The binder covers a mostly helical surface of muconolactone Delta-isomerase, a bacterial enzyme, where charged side chains lie among small and nonpolar ones. All structures and binding effects described here are computational estimates that experiments would have to confirm.

Target sequence: MSALHEFLVNIEIHWPRDLGDETIRRLSVDERAMAAELGAAGRLVRMWRVPGRRENWGLWRARDATELHETLSTLPVWPYMRVTVHPLAEHPVDPERQSERAGNRESRA

Starting nanobody sequence: QVQLVESGGGLVQAEGSLRLSCLVSGDFSGIDRAGWYRQAPGKQREFVARISWNGSALYADSVRGRFTISKDNSKKTLYLQMGSLQPEDTAVYYCRLWRELSYWGQGTQVTVSS

The two are predicted to dock like this:
């Protein structure tokens, strides 16, 4: 139906010093809930924490850059995010695509 | 202060349809998003669908194509049109509204018989 495209997204969180701990806690709870919604909807595929930083990388899916932007702007922590977006295109020699066509076998541990 | 009242649940045969309604009383302005969750016996509450302030909708993979979320701002009502219902959709369905705080309704039971 609608094609989804993939985007590799880096998010840094920058809390203002005057933002209270209770507000940060509430935003964090809301953020986790929203991430779960996006995961259940197939839009947030994976996330990784950058050790030692308030920063993550995520693999996101959206119909286009406009939809991706709208989705990111709905995140509870949006006002405190610094975001970098890397649109990704299919690569003809992507091992995952070749593995899917050849059938797959879990040969790695 | 906001109150959410769900209605429209009930017993329906497999492949049937139901429309759930959620009436919002109180301040409807400034709503970030509104949506539906469900909880089947013995399971965790799970996301079903939501609609954002700009009208765009998001659906869990398990219901995409079968359910449609919508809202009517003049009636302050959120809807979930459920089609092609299966026994696995049996659950208590909760309306949720999100602003600075999140608000939950008391739930409406949907039972889908085989």
């Amino acid at each position: 139906m609608s094609a989804l495209h993939e985007f590799l997204v880096n998010i840094e969180i920058h809390w203002p010093r005057d933002l209270g701990d209770e507000t940060i806690r509430r935003l964090s709870v809301d953020e986790r809930a929203m991430a779960a919604e996006l995961g259940a909807a197939g839009r947030l595929v994976r996330m990784w924490r950058v050790p030692g930083r308030r920063e993550n990388w995520g693999l996101w899916r959206a119909r286009d850059a406009t939809e991706l932007h709208e989705t990111l702007s709905t995140l509870p922590v949006w006002p405190y995010m610094r975001v970098t977006v890397h649109p990704l295109a299919e690569h003809p020699v992507d091992p995952e695509r070749q593995s899917e066509r050849a059938g797959n076998r879990e040969s790695r541990a | 202060q906001v109150q959410l009242v769900e209605s429209g649940g009930g017993l329906v045969q497999a492949e049937g349809s139901l429309r759930l309604s959620c009436l919002v009383s109180g301040d409807f302005s400034g709503i970030d998003r509104a949506g539906w969750y469900r909880q089947a016996p013995g399971k965790q509450r799970e996301f079903v669908a939501r609609i954002s302030w700009n009208g765009s909708a998001l659906y869990a993979d398990s219901v995409r194509g079968r359910f449609t979320i919508s809202k009517d701002n003049s009636k302050k009502t959120l809807y979930l049109q459920m089609g092609s219902l299966q026994p696995e959709d049996t659950a208590v369905y909760y309306c949720r509204l999100w602003r600075e705080l999140s608000y939950w309704g008391q739930g409406t039971q949907v039972t889908v018989s085989s």

Residues are numbered sequentially along each chain, without an antibody numbering scheme. Each candidate is compared with its parent sequence, the best design up to that point. The starting nanobody cannot be placed reliably on the target.

## Candidate 1

E100L/L101F makes CDR3 more hydrophobic, at two positions whose contacts are unknown. The result is a predicted loss. The binder's placement stays uncertain, so contacts offer no explanation.

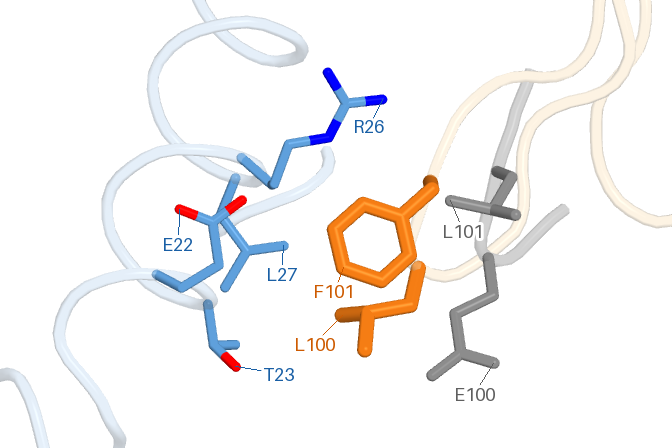
E100L/L101F near target Glu22, Thr23, Arg26 and Leu27, with old side chains in gray, new ones in orange and target residues in blue. Each close-up shows one of several predicted models, with close polar atoms joined by dashes; the text goes by what most predictions agree on, which may be fewer bonds.

## Candidate 2

Y59I/W98F replaces a CDR2 tyrosine and a CDR3 tryptophan, neither with known contacts. This candidate is predicted to bind more tightly and becomes the parent sequence. A defined pose emerges, with Ile59 grazing target Ala41 and Phe98 lightly touching target Asp30 and Glu37. Smaller side chains may let the surfaces meet, though neither mutation can be credited alone.

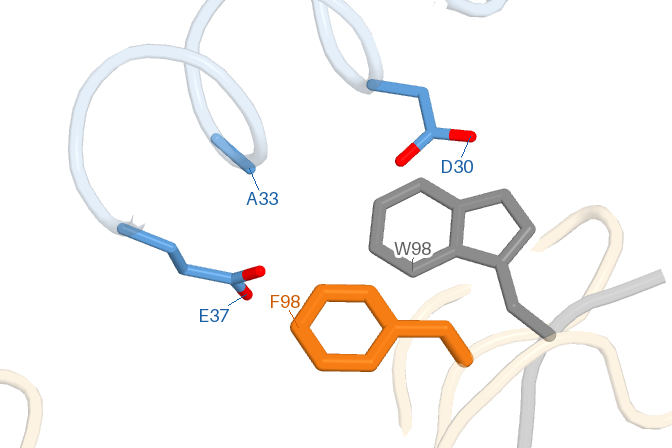
W98F beside target Asp30, Ala33 and Glu37.

## Candidate 3

L58R/E100Q changes CDR2 Leu58, which rests against target Glu37, Leu38 and Ala41, and CDR3 Glu100, which just reaches target Arg26. A large predicted loss follows, and the pose becomes unreliable. Arginine probably suits the largely nonpolar patch poorly, while glutamine gives up any charge attraction to Arg26.

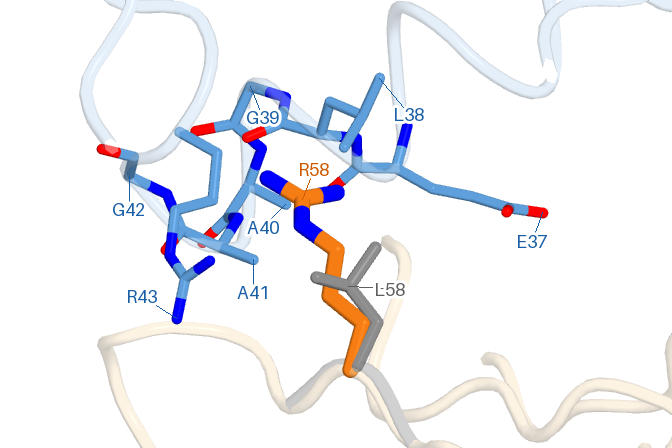
L58R overlaid on the parent's pose, near target Glu37, Leu38, Ala41 and Arg43.

## Candidate 4

I59L/R96G alters Ile59 and CDR3 Arg96, which make marginal contact with target Ala41 and Ala33, respectively. Predicted binding is essentially unchanged, and the parent sequence stays. Leu59 keeps the light contact and Gly96 has none, suggesting that the arginine contributes little.

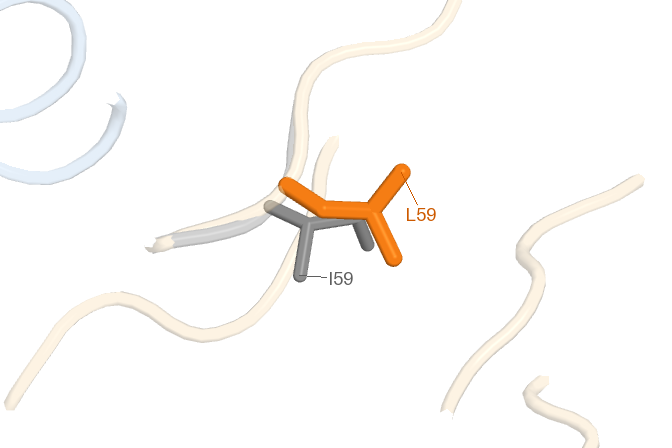
I59L, with no target residue close enough to be drawn.

## Candidate 5

R33Y/L58P replaces CDR1 Arg33, which forms a salt bridge with target Asp30 and lies against Met34, along with Leu58 on its patch around target Leu38. The candidate is predicted to bind far more weakly. No dependable pose remains. Tyrosine cannot supply the positive charge, and proline may both reduce packing and distort the CDR2 backbone.

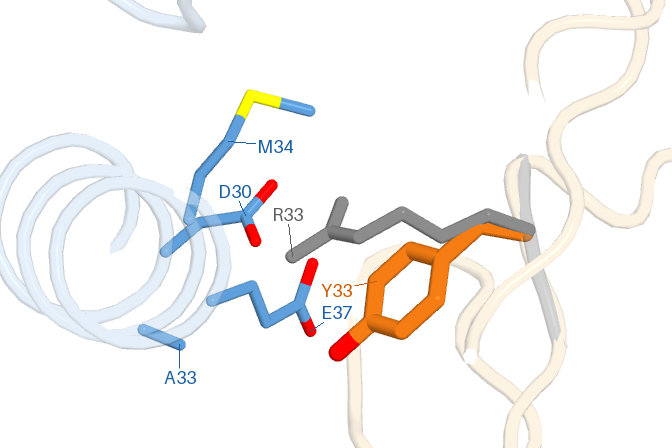
R33Y overlaid on the parent's pose, near target Asp30, Ala33, Met34 and Glu37.

## Candidate 6

R50I/L58K changes CDR2 Arg50, a salt-bridge partner of target Glu37, and Leu58, which covers target Leu38 and Ala41. The predicted loss is large, and the binder has no settled position. Although net charge is preserved, lysine at 58 apparently cannot stand in for arginine at 50, and it may also spoil the nonpolar contact.

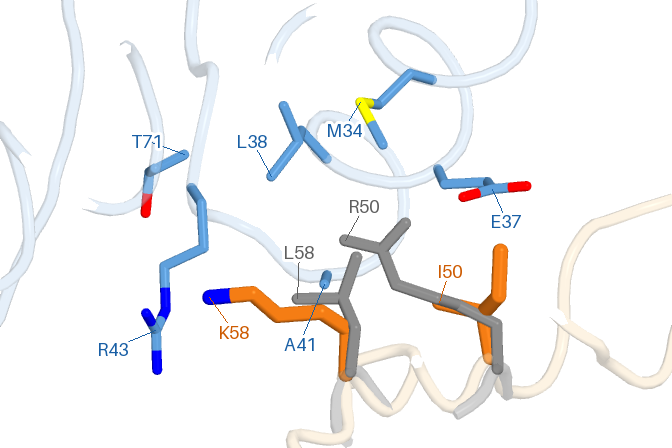
R50I/L58K overlaid on the parent's pose, near target Met34, Glu37, Leu38 and Ala41.

## Candidate 7

I59Y/E100L restores the original tyrosine in place of Ile59, at the edge of target Ala41, and removes the acid near target Arg26. It is predicted to bind more weakly, with an uncertain pose. Either mutation could be responsible, since the tyrosine adds bulk and the leucine forfeits a complementary charge.

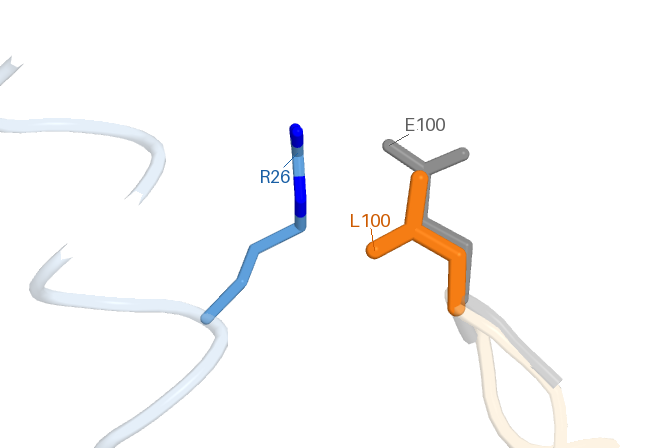
E100L overlaid on the parent's pose, near target Arg26.

## Candidate 8

F28T/I59Y changes CDR1 Phe28, which has no lasting target contact, and again replaces Ile59 beside target Ala41. This pair brings a large predicted loss. As in every design so far with Tyr59, the pose is unresolved. That casts suspicion on the tyrosine, although the slight contact it replaces does not explain such an effect.

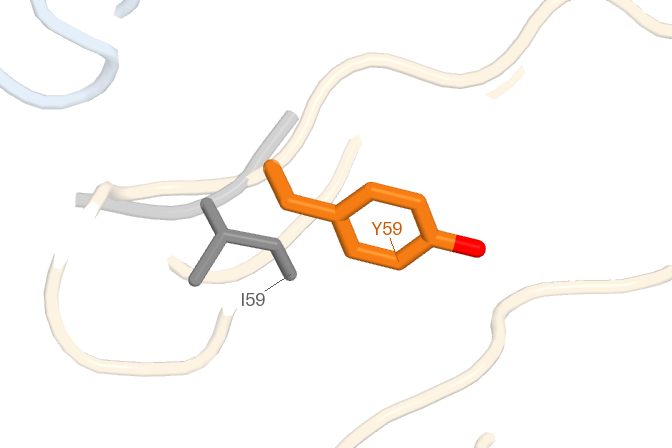
I59Y, with no target residue within drawing range.

## Candidate 9

F28T/A34I/S56R mutates Phe28 and Ala34 in CDR1 and Ser56 in CDR2, none of which consistently touches the target. A predicted gain makes this the new parent sequence. Arg56 forms a salt bridge with target Glu70, and Phe98 now sits against target Ala33. Thr28 and Ile34 make no stable contact but could influence loop shape. F28T is evidently tolerated here, which points further to Tyr59 in the previous candidate.

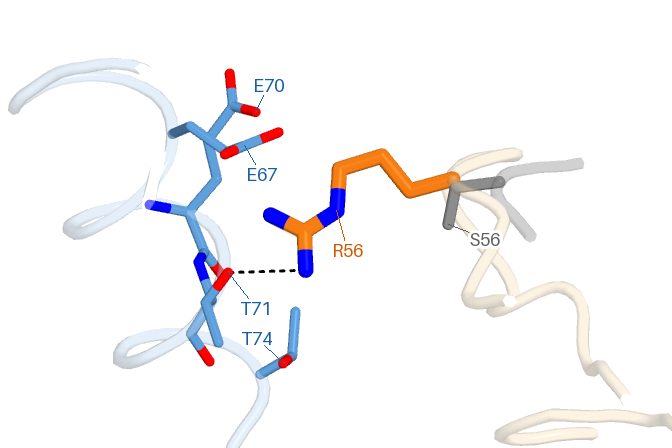
S56R near target Glu67, Glu70, Thr71 and Thr74.

## Candidate 10

N54K/R56S replaces CDR2 Asn54, which has no regular target partner, and reverts Arg56, the partner of target Glu70. The prediction barely moves, so the parent sequence is retained. Neither Lys54 nor Ser56 engages the target. The Glu70 bridge therefore seems dispensable, unless the added lysine compensates at a distance.

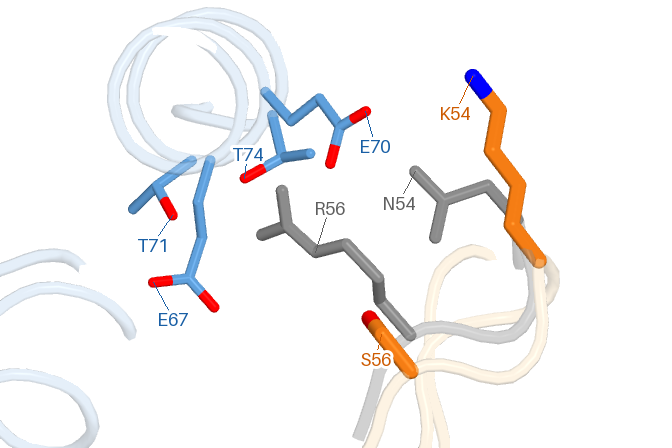
N54K/R56S near target Glu67, Glu70, Thr71 and Thr74.

## Candidate 11

D32Y/R33I changes CDR1 Asp32, which sits close to the like-charged target Asp30, and Arg33, which now bridges both Asp30 and Glu37 and lies on Met34. Binding is predicted to be much weaker, and the pose is no longer credible. Any relief of repulsion is probably outweighed by losing the arginine's salt bridges, although tyrosine may also fit badly.

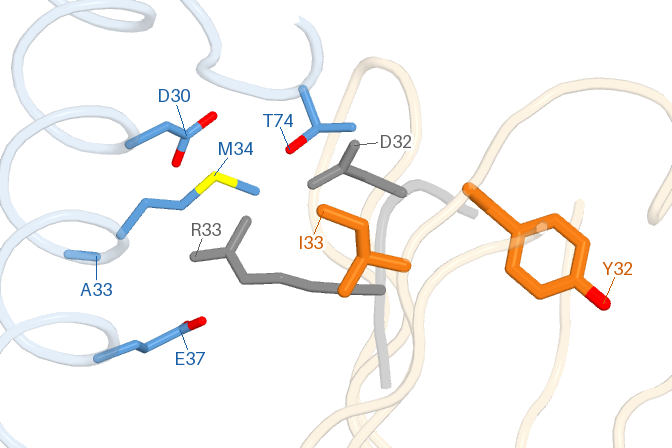
D32Y/R33I near target Asp30, Met34, Glu37 and Thr74.

## Candidate 12

R33W/R50G replaces both arginines that pair with target Glu37, one of which also reaches Asp30. The outcome is a large predicted loss, with no reliable placement. Tryptophan offers surface but no charge, and glycine offers neither, so the target's acids are presumably left without partners.

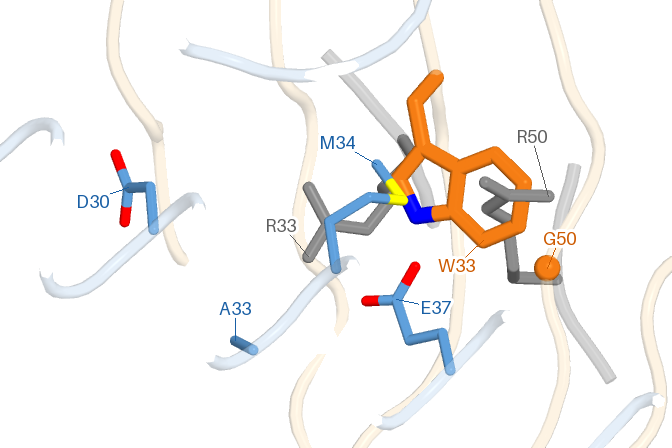
R33W/R50G near target Asp30, Ala33, Met34 and Glu37.

## Candidate 13

I59V/E100M alters the residues that brush target Ala41 and Arg26. This candidate is predicted to bind more weakly. Val59 and Met100 keep the same light contacts, which leaves the result unexplained. Every replacement of Glu100 has accompanied a loss, hinting that its charge helps, but none is tested alone.

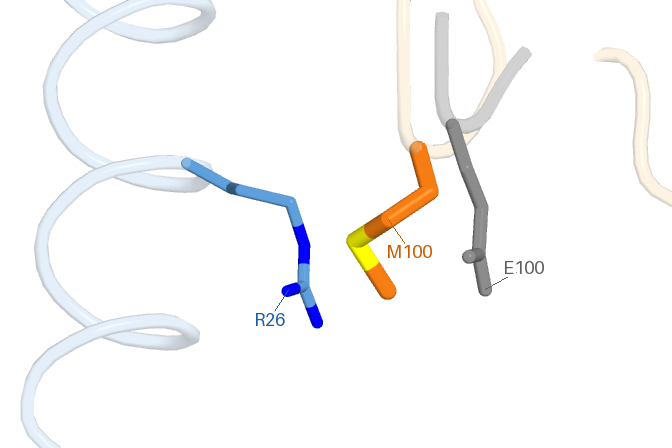
E100M beside target Arg26.

## Candidate 14

R56M/F98P changes Arg56, paired with target Glu70, and Phe98, which lies against target Asp30 and Ala33. There is no appreciable predicted change, and the parent sequence stands. Met56 only skims Glu70, Pro98 skims Asp30 and Glu37, and binder Leu101 loses its packing against target Arg26. These thinner contacts suggest that neither the Glu70 bridge nor a ring at 98 is essential.

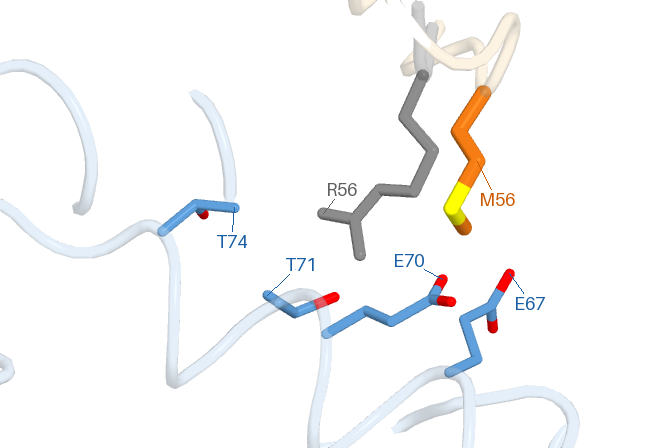
R56M near target Glu67, Glu70, Thr71 and Thr74.

## Candidate 15

R33F/L101I replaces Arg33, with its bridges to target Asp30 and Glu37, and CDR3 Leu101, which leans on target Arg26. A large predicted loss results, and the pose becomes doubtful. Since leucine to isoleucine is conservative, the missing charge at 33 is the likelier cause, in line with the other substitutions there.

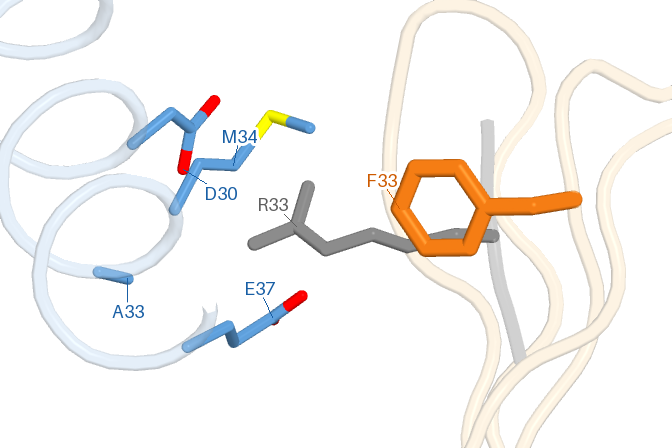
R33F near target Asp30, Ala33, Met34 and Glu37.

## Candidate 16

A57L/L101Y enlarges CDR2 Ala57, which makes no persistent contact, and Leu101, which rests on target Arg26. The candidate is predicted to bind more tightly and is carried forward. Leu57 still lacks a target partner, while Tyr101 keeps the contact with Arg26. An aromatic ring can favor arginine through cation–π attraction, although an indirect effect of Leu57 is also possible.

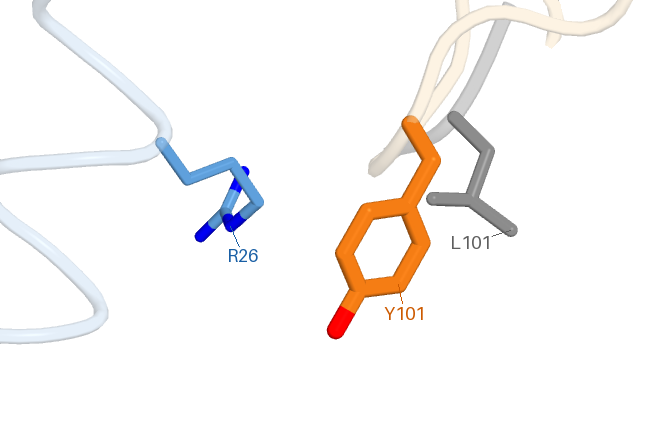
L101Y beside target Arg26.

## Candidate 17

D32T/S52D removes the acid near target Asp30 and introduces one at CDR2 Ser52, which has no consistent target contact. The pair yields a predicted gain, and both mutations are kept. Thr32 makes no stable contact, and Asp52 lightly touches target Thr74. Relief of like-charge repulsion is a plausible reason, but the two effects are not separated.

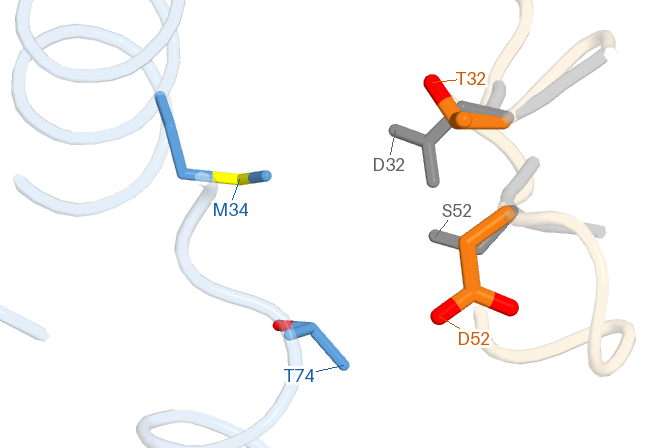
D32T/S52D near target Met34 and Thr74.

## What the predictions favor

Candidate 17 is the best design overall. It carries F28T/D32T/A34I/S52D/S56R/A57L/Y59I/W98F/L101Y and is predicted to bind far more tightly than the starting nanobody, with moderate confidence in the interface.

Final nanobody sequence: QVQLVESGGGLVQAEGSLRLSCLVSGDTSGITRIGWYRQAPGKQREFVARIDWNGRLLIADSVRGRFTISKDNSKKTLYLQMGSLQPEDTAVYYCRLFREYSYWGQGTQVTVSS

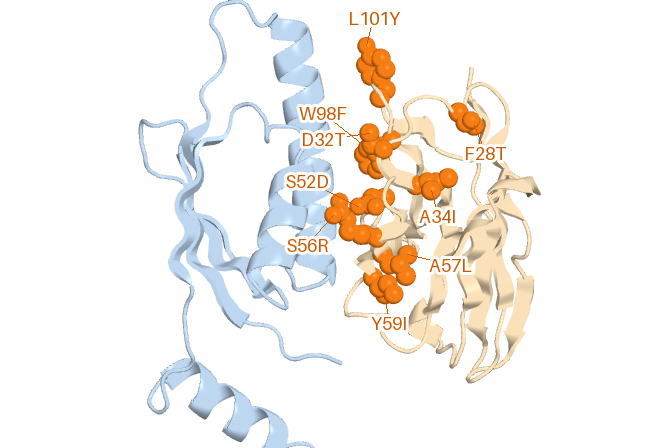
The final complex, with the target in pale blue, the binder in pale orange and side chains that differ from the start as orange spheres.

The predictions favor positive charge facing target Asp30 and Glu37, supplied by binder Arg33 and Arg50, and a nonpolar side chain such as Leu58 over target Leu38 and Ala41. Every candidate that changes one of these three shows a large predicted loss, though always with a second mutation present. The binder's framework extends this site: Tyr37 hydrogen-bonds to target Glu37, Phe47 and Ala60 cover Ala40, and Asp61 and Arg64 hydrogen-bond to the backbone of Ala40 and Ala41, respectively. These positions are not varied.

At the margins, the favored design has an aliphatic residue at 59, a neutral residue at 32, and Tyr101 and Glu100 toward target Arg26. Positions 56, 96 and 98 appear more permissive, even where a salt bridge is at stake. The changes to avoid are uncharged replacements for Arg33 or Arg50, a basic residue or proline at 58, tyrosine at 59 and, more tentatively, an acid beside target Asp30.